Tuning a nanobody against a taro storage protein

The target is the 12kD storage protein from Colocasia esculenta.

Target sequence: NIPFTNNLLFSGQVLYGDGRLTAKNHQLVMQGDCNLVLYGGKYGWQSNTHGNGEHCFLRLNHKGELIIKDDDFKTIWSSSSSSKQGDYVLILRDDGFAVIYGPAIWETSPQ

Starting nanobody: QVQLQESGGGLVQPGGSLRLSCAASGTLIRIDNMGWYRQAPGKERELVASIWSNGRTKYAESVEGRFTISRDNVKNTLYLQMNSLKPEDTAMYYCRDDDYDSWGQGTQVTVSS

Structure prediction before any mutation:
Amino acid sequence: NIPFTNNLLFSGQVLYGDGRLTAKNHQLVMQGDCNLVLYGGKYGWQSNTHGNGEHCFLRLNHKGELIIKDDDFKTIWSSSSSSKQGDYVLILRDDGFAVIYGPAIWETSPQ
Amino acid sequence: QVQLQESGGGLVQPGGSLRLSCAASGTLIRIDNMGWYRQAPGKERELVASIWSNGRTKYAESVEGRFTISRDNVKNTLYLQMNSLKPEDTAMYYCRDDDYDSWGQGTQVTVSS
């Protein structure tokens, strides 16, 4: 779910079916062919996984890892960035880099 | 932390039916991209059925047409309706959440005459 901006993916959220993040002229697209592709920069980037799975989805998990799985939950690709459990965010920045930040280290307390 | 609790297993005759439930609890729980797995004695766990956030489902060939996965997002509960049960369906059944890679404790299904 991307309720307020098009450049953020929070931990637990999923992209699929050509879902994308956008920032200026850049797009990070979870394509229907199961390839994750960053468009619009001087240097392109891709997971290079086209055709590797059916009905793939991209999730940022609560350990800071960005993972592509198919509809059998088989791991197709991973950022290999696992860390401690917490809240993370993937940001597609205006400079065209997609970067994972976290974990959250402070929050307001309920009154 | 996500906690998953399966229920609804039991002993049933061939051709019978059972409905398994998986109650999810904990922080920021959503029923999306979850699956039911089973493990027979001496065998590896295998995916039996899966469901996506948009409601799409997929089944293992061995259970297609007989099992139905569904969810209730108000109750945060995943279901597996199992019809026309066969002895080869005998196994411990587990639900799994993809977000936290969490598993329940399992519920035993035994199909025998």

All structures and binding outcomes here are computed, not measured.

The first candidate combines Asp32→His in the nanobody's CDR1 with Ser50→Ile in CDR2. In the starting design, our initial baseline, Asp32 forms a salt bridge with target Arg59 and Ser50 rests against target Phe73. The calculation strongly disfavors the pair and finds no reliable binding pose. Histidine gives up the negative charge and isoleucine may crowd the target's ring, so either could be responsible.

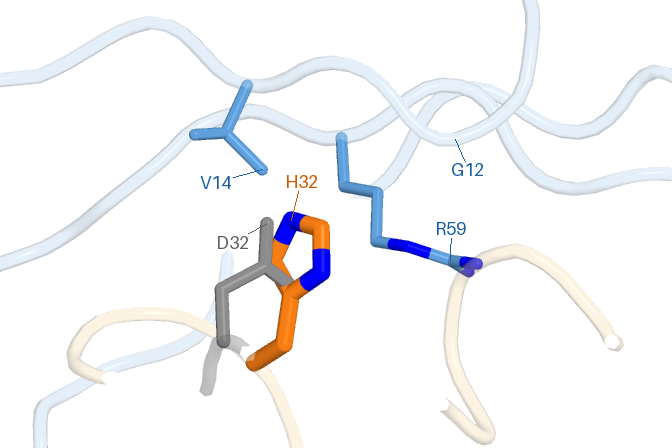
Asp32→His near target Gly12, Val14 and Arg59, with the old side chain gray, the new one orange and target residues blue. These views use one predicted model apiece and draw its polar contacts as dashes; the text follows the consensus of the predictions, so the two can differ.

Next come Lys58→Tyr in CDR2 and Asp99→Tyr in CDR3. Lys58 pairs with target Asp71 and Asp72, while Asp99 pairs with target Arg59 and hydrogen-bonds to target His62. This candidate is heavily disfavored. No dependable complex emerges, plausibly because neutral rings cannot replace the salt bridges at either site.

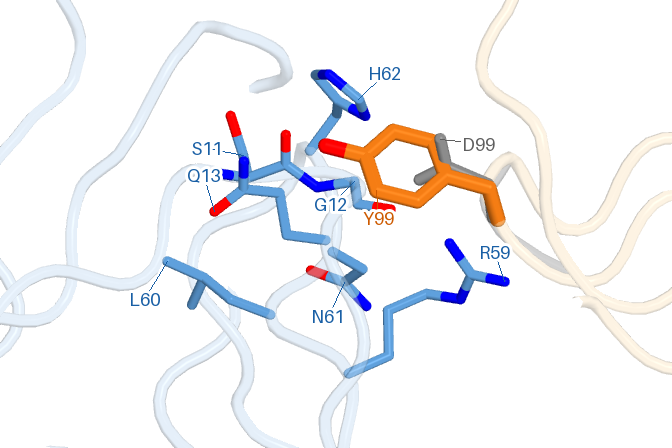
Asp99→Tyr laid onto the baseline pose, near target Gly12, Arg59 and His62.

Ser53→Lys in CDR2 is tried with Arg96→Lys in CDR3. Ser53 hydrogen-bonds to target Tyr16, and Arg96 sits near another positive residue, target Lys69. The result is disfavored, though less severely than the earlier pairs. Lys53 only grazes the tyrosine, and binder Leu47 and Asp98 lose contact with target Phe73. Lys96 remains near the target lysine, so the candidate seems to sacrifice contacts without relieving the repulsion.

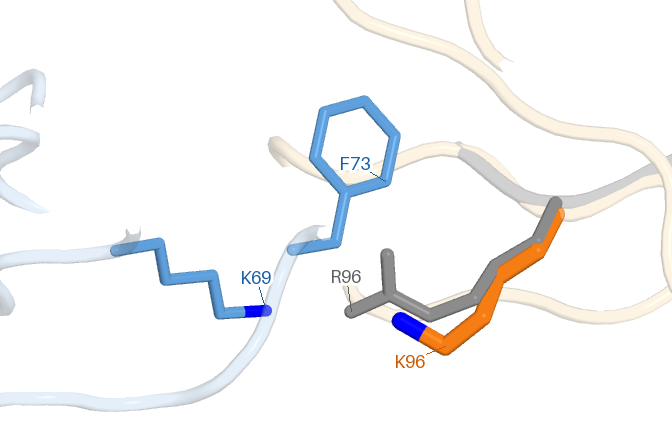
Arg96→Lys beside target Lys69 and Phe73.

Another candidate pairs Asp32→Phe with Tyr100→Arg in CDR3, replacing an acid bridged to target Arg59 and a ring that touches and hydrogen-bonds to target His62. It is disfavored by a wide margin, and its pose is uncertain. Removing an acid while adding a positive charge probably suits the surroundings of that target arginine poorly.

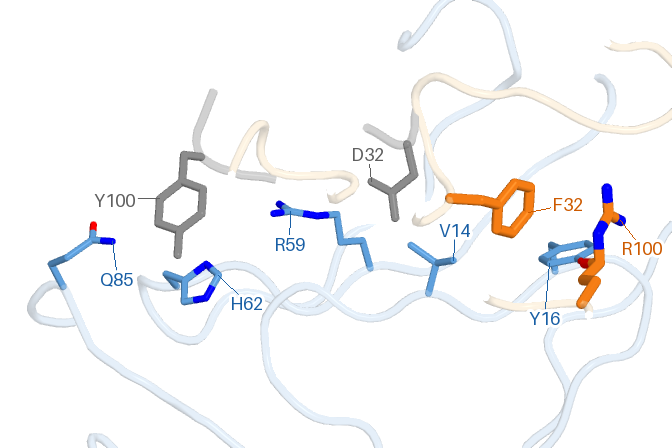
Asp32→Phe and Tyr100→Arg with target Val14, Tyr16, Arg59 and His62.

Met34→Leu in CDR1 comes with Asn54→Leu in CDR2. Met34 only brushes target Phe73, and Asn54 lies against target Tyr16. The calculation strongly disfavors the combination and cannot place the nanobody reliably. These modest contacts do not explain so large an effect, though altered loop shape is a possibility.

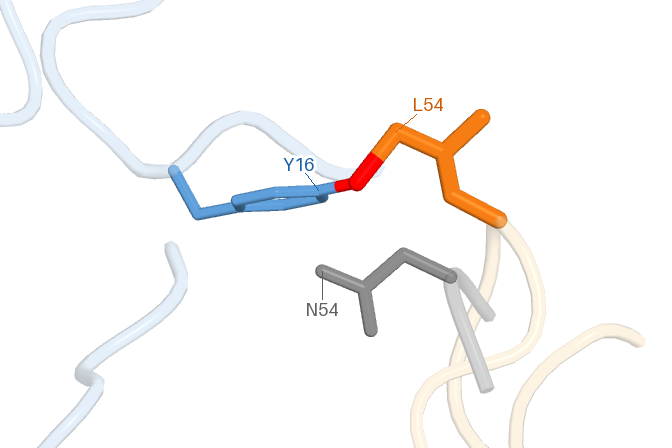
Asn54→Leu next to target Tyr16.

The next substitutions are Asp32→Leu and, in CDR3, Asp98→Glu. Both aspartates form salt bridges with target Arg59, and Asp98 also pairs with target Lys69 and touches target Phe57 and Phe73. The candidate is strongly disfavored, with no trustworthy pose. Leucine cannot form a salt bridge, and glutamate may be too long for such a closely surrounded site, but their effects cannot be separated.

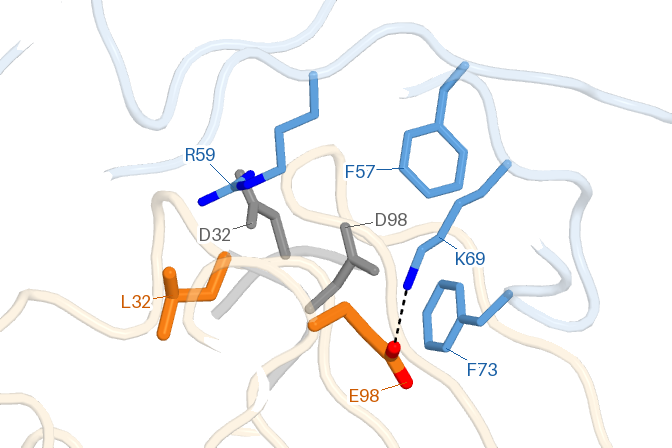
Asp98→Glu and Asp32→Leu among target Phe57, Arg59, Lys69 and Phe73.

Gly35→Leu in CDR1 is combined with Lys58→His. Gly35 has only a glancing contact with target Phe73, whereas Lys58 bridges target Asp71 and Asp72. The calculation heavily disfavors this pair and settles on no clear complex. Leucine may not fit where there was no side chain, and a short, mostly neutral histidine is probably a poor partner for the two acids.

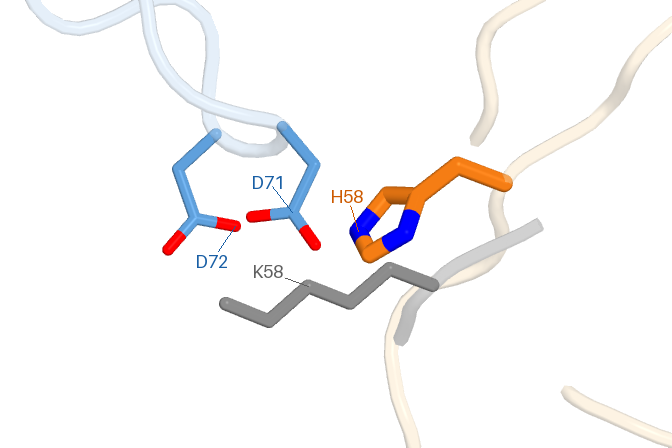
Lys58→His beside target Asp71 and Asp72.

Still working from the starting design, the next candidate makes Arg30→Ser in CDR1 and Asp99→Glu. Arg30 hydrogen-bonds to the backbone of target Gly12, and Asp99 engages target Arg59 and His62. The calculation favors the pair, and both substitutions enter the baseline. Ser30 just reaches target Asn1. Glu99 hydrogen-bonds to target Asn1 and His62 and lies against target Gly12 and Arg59, though without the former salt bridge. The longer acid's reach may help, as may removing a positive charge near the target arginine; neither is tested alone.

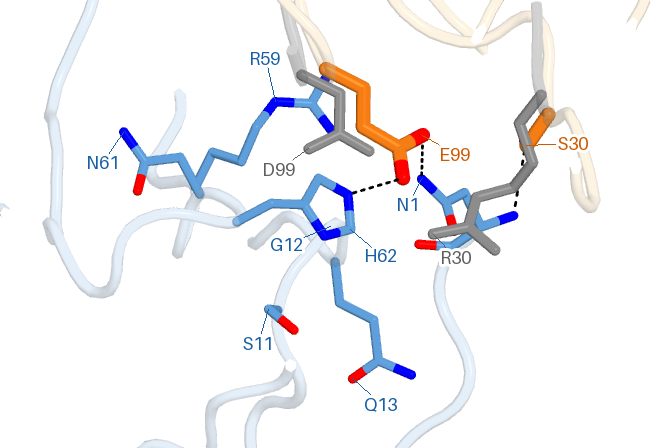
Asp99→Glu and Arg30→Ser with target Asn1, Gly12, Arg59 and His62.

On this baseline, Asp32→Asn is tried with Tyr100→Lys. Asp32 now hydrogen-bonds to target Asn1 as well as pairing with target Arg59, and Tyr100 leans on target His62. The outcome is strongly disfavored, with no reliable pose. Asparagine keeps roughly the shape of aspartate, which hints that the charge matters, although replacing the tyrosine ring with lysine could also account for the result.

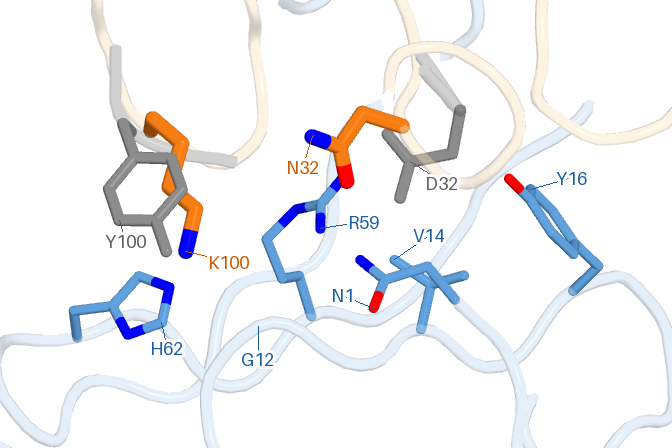
Asp32→Asn and Tyr100→Lys laid onto the baseline pose, near target Asn1, Arg59 and His62.

Asn33→Pro in CDR1 accompanies Ser50→Asp. Asn33 hydrogen-bonds to target Tyr16 and touches target Phe57 and Phe73. Ser50 touches that last ring too, and now hydrogen-bonds to the backbone of target Asp71. The calculation disfavors the candidate by a large margin and leaves its placement unresolved. Proline may distort CDR1, while the new acid would sit close to target Asp71 and Asp72.

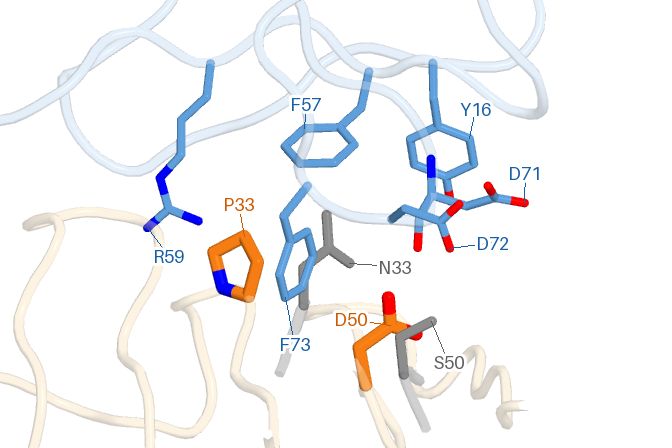
Asn33→Pro and Ser50→Asp with target Tyr16, Phe57, Asp71, Asp72 and Phe73.

Asn54→Trp is then tested alone. In this baseline, Asn54 makes no consistent contact with the target. The substitution is strongly disfavored and yields no convincing pose. Lost contacts cannot explain this; perhaps CDR2 cannot accommodate another large ring so near its own Trp52.

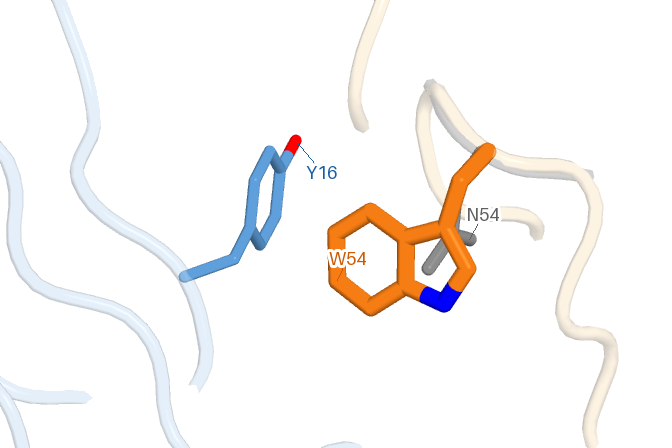
Asn54→Trp laid onto the baseline pose beside target Tyr16.

Trp52→Phe, also alone, changes the CDR2 ring that lies against target Tyr16, His55, Phe57 and Asp71. This one is favored by the calculation and joins the baseline. Phe52 keeps those contacts except for target His55 and gains target Phe73, while binder Ser50 loses its hydrogen bond to the target backbone. The smaller ring appears to fit this aromatic patch better.

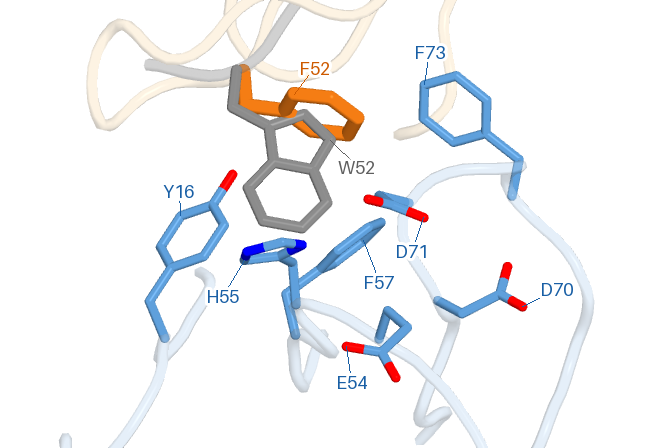
Trp52→Phe among target Tyr16, His55, Phe57, Asp71 and Phe73.

Ile31→Leu in CDR1 is paired with Arg96→Met. Ile31 has no persistent target contact, and Arg96 still sits near target Lys69. The calculation strongly disfavors the candidate. Met96 removes the like-charge pairing and settles against target Phe73, but neighboring contacts shift. Binder Asp32 loses its salt bridge with target Arg59, binder Asp98 leaves target Phe57, and binder Glu99 no longer rests on the arginine. New backbone hydrogen bonds from binder residues 98 and 99 to that arginine apparently do not compensate. Leu31 might be reshaping CDR1, but the pair does not isolate it.

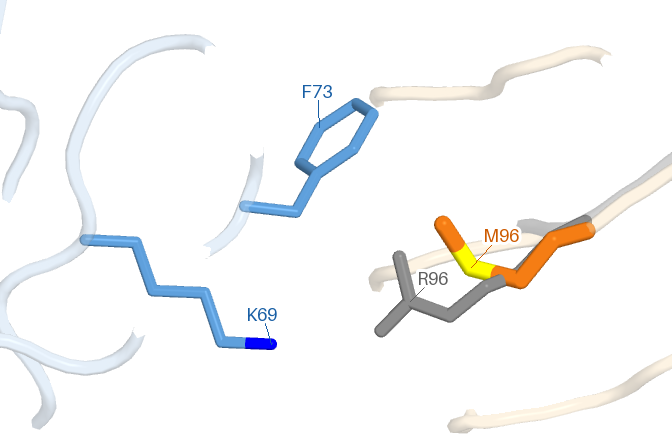
Arg96→Met beside target Lys69 and Phe73.

Next are Asn33→Leu and Ser50→Thr. Both original residues touch target Phe73, and Asn33 also contacts target Phe57 and hydrogen-bonds to target Tyr16. The pair is heavily disfavored. Both new residues keep the phenylalanine contacts, Leu33 reaches target Arg59, and binder Glu99 gains contacts that include a salt bridge to it. However, the bond to the tyrosine disappears, binder Leu47 leaves target Asp72 and Phe73, and binder Arg56 loses its hydrogen bond to target His55. Extra bulk here may push that side of the interface out of position.

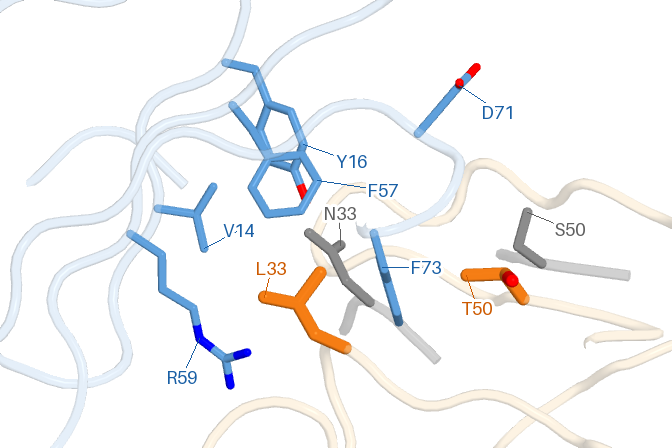
Asn33→Leu and Ser50→Thr with target Tyr16, Phe57, Arg59 and Phe73.

Asn54→Trp returns, now on the Phe52 baseline and alongside Lys58→His. Here Asn54 touches target Tyr16, and Lys58 bridges target Asp71 and Asp72. The calculation strongly disfavors this version. Trp54 spreads across target Val14, Tyr16 and Phe57, while binder Asn33 and Ser53 lose their hydrogen bonds to the tyrosine. His58 still touches target Asp71 and hydrogen-bonds to target Asp72, but the salt bridges are gone. That loss is a plausible cost, consistent with the other candidates that replace Lys58.

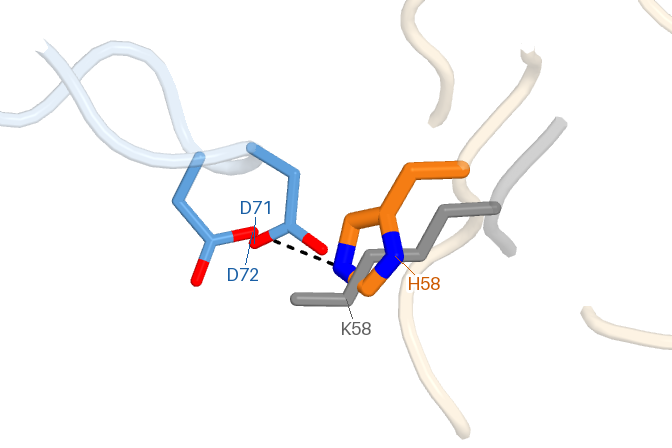
Lys58→His with target Asp71 and Asp72.

Asn54→Trp is also combined with Arg96→Met, replacing the asparagine against target Tyr16 and the arginine near target Lys69. The combination is favored and becomes the baseline. Trp54 lies against target Tyr16 and Phe57, and Met96 against target Phe73. Binder Asn33 and Ser53 again lose their bonds to the tyrosine, but the salt bridges survive. Added nonpolar contact and relief of repulsion probably outweigh the loss. Both substitutions also occur in strongly disfavored candidates, so their value seems to depend on context, and neither earns the credit alone.

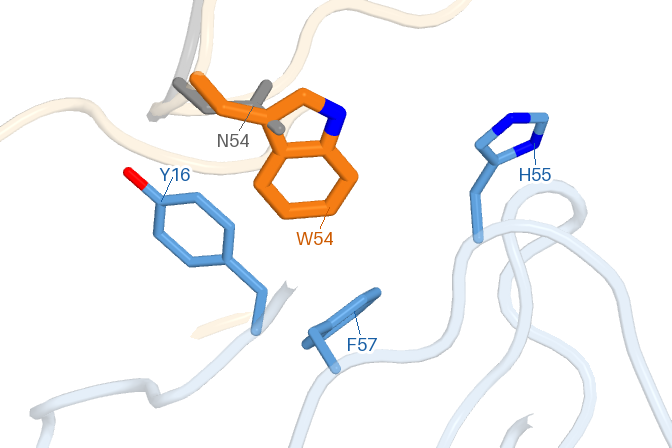
Asn54→Trp with target Tyr16, His55 and Phe57.

That candidate is the best overall, carrying Arg30→Ser, Trp52→Phe, Asn54→Trp, Arg96→Met and Asp99→Glu. The calculation strongly favors it over the start and predicts its interface with confidence.

Final nanobody: QVQLQESGGGLVQPGGSLRLSCAASGTLISIDNMGWYRQAPGKERELVASIFSWGRTKYAESVEGRFTISRDNVKNTLYLQMNSLKPEDTAMYYCMDDEYDSWGQGTQVTVSS

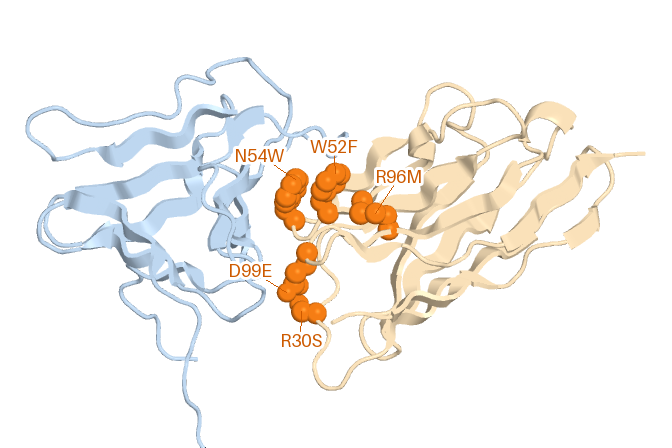
The whole final complex, with the target pale blue, the binder pale orange and side chains that differ from the start as orange spheres.

Against this target, the predictions favor a binder that covers the aromatic patch of target Tyr16, Phe57 and Phe73 while matching the charges around it. On the nanobody, that means phenylalanine at 52, with tryptophan at 54 and neutral methionine at 96 introduced together. Binder Asn33 and Ser50 are best left small and polar, and framework Leu47 adds contact with target Asp72 and Phe73.

For the charges, the favored designs keep binder Asp32 and Asp98 facing target Arg59, with Asp98 also reaching target Lys69. Binder Glu99 and Tyr100 supply hydrogen bonds to target His62. On the acidic side, binder Arg56 and Lys58 pair with target Asp71, and Lys58 also with target Asp72.

The predictions argue against removing the charge at binder position 32 or 58, putting a positive residue at 53 or 100, enlarging 35 or 50, or adding Trp54 alone while Trp52 remains. Apart from the last, these cautions come from paired substitutions, so they are less certain for any single position.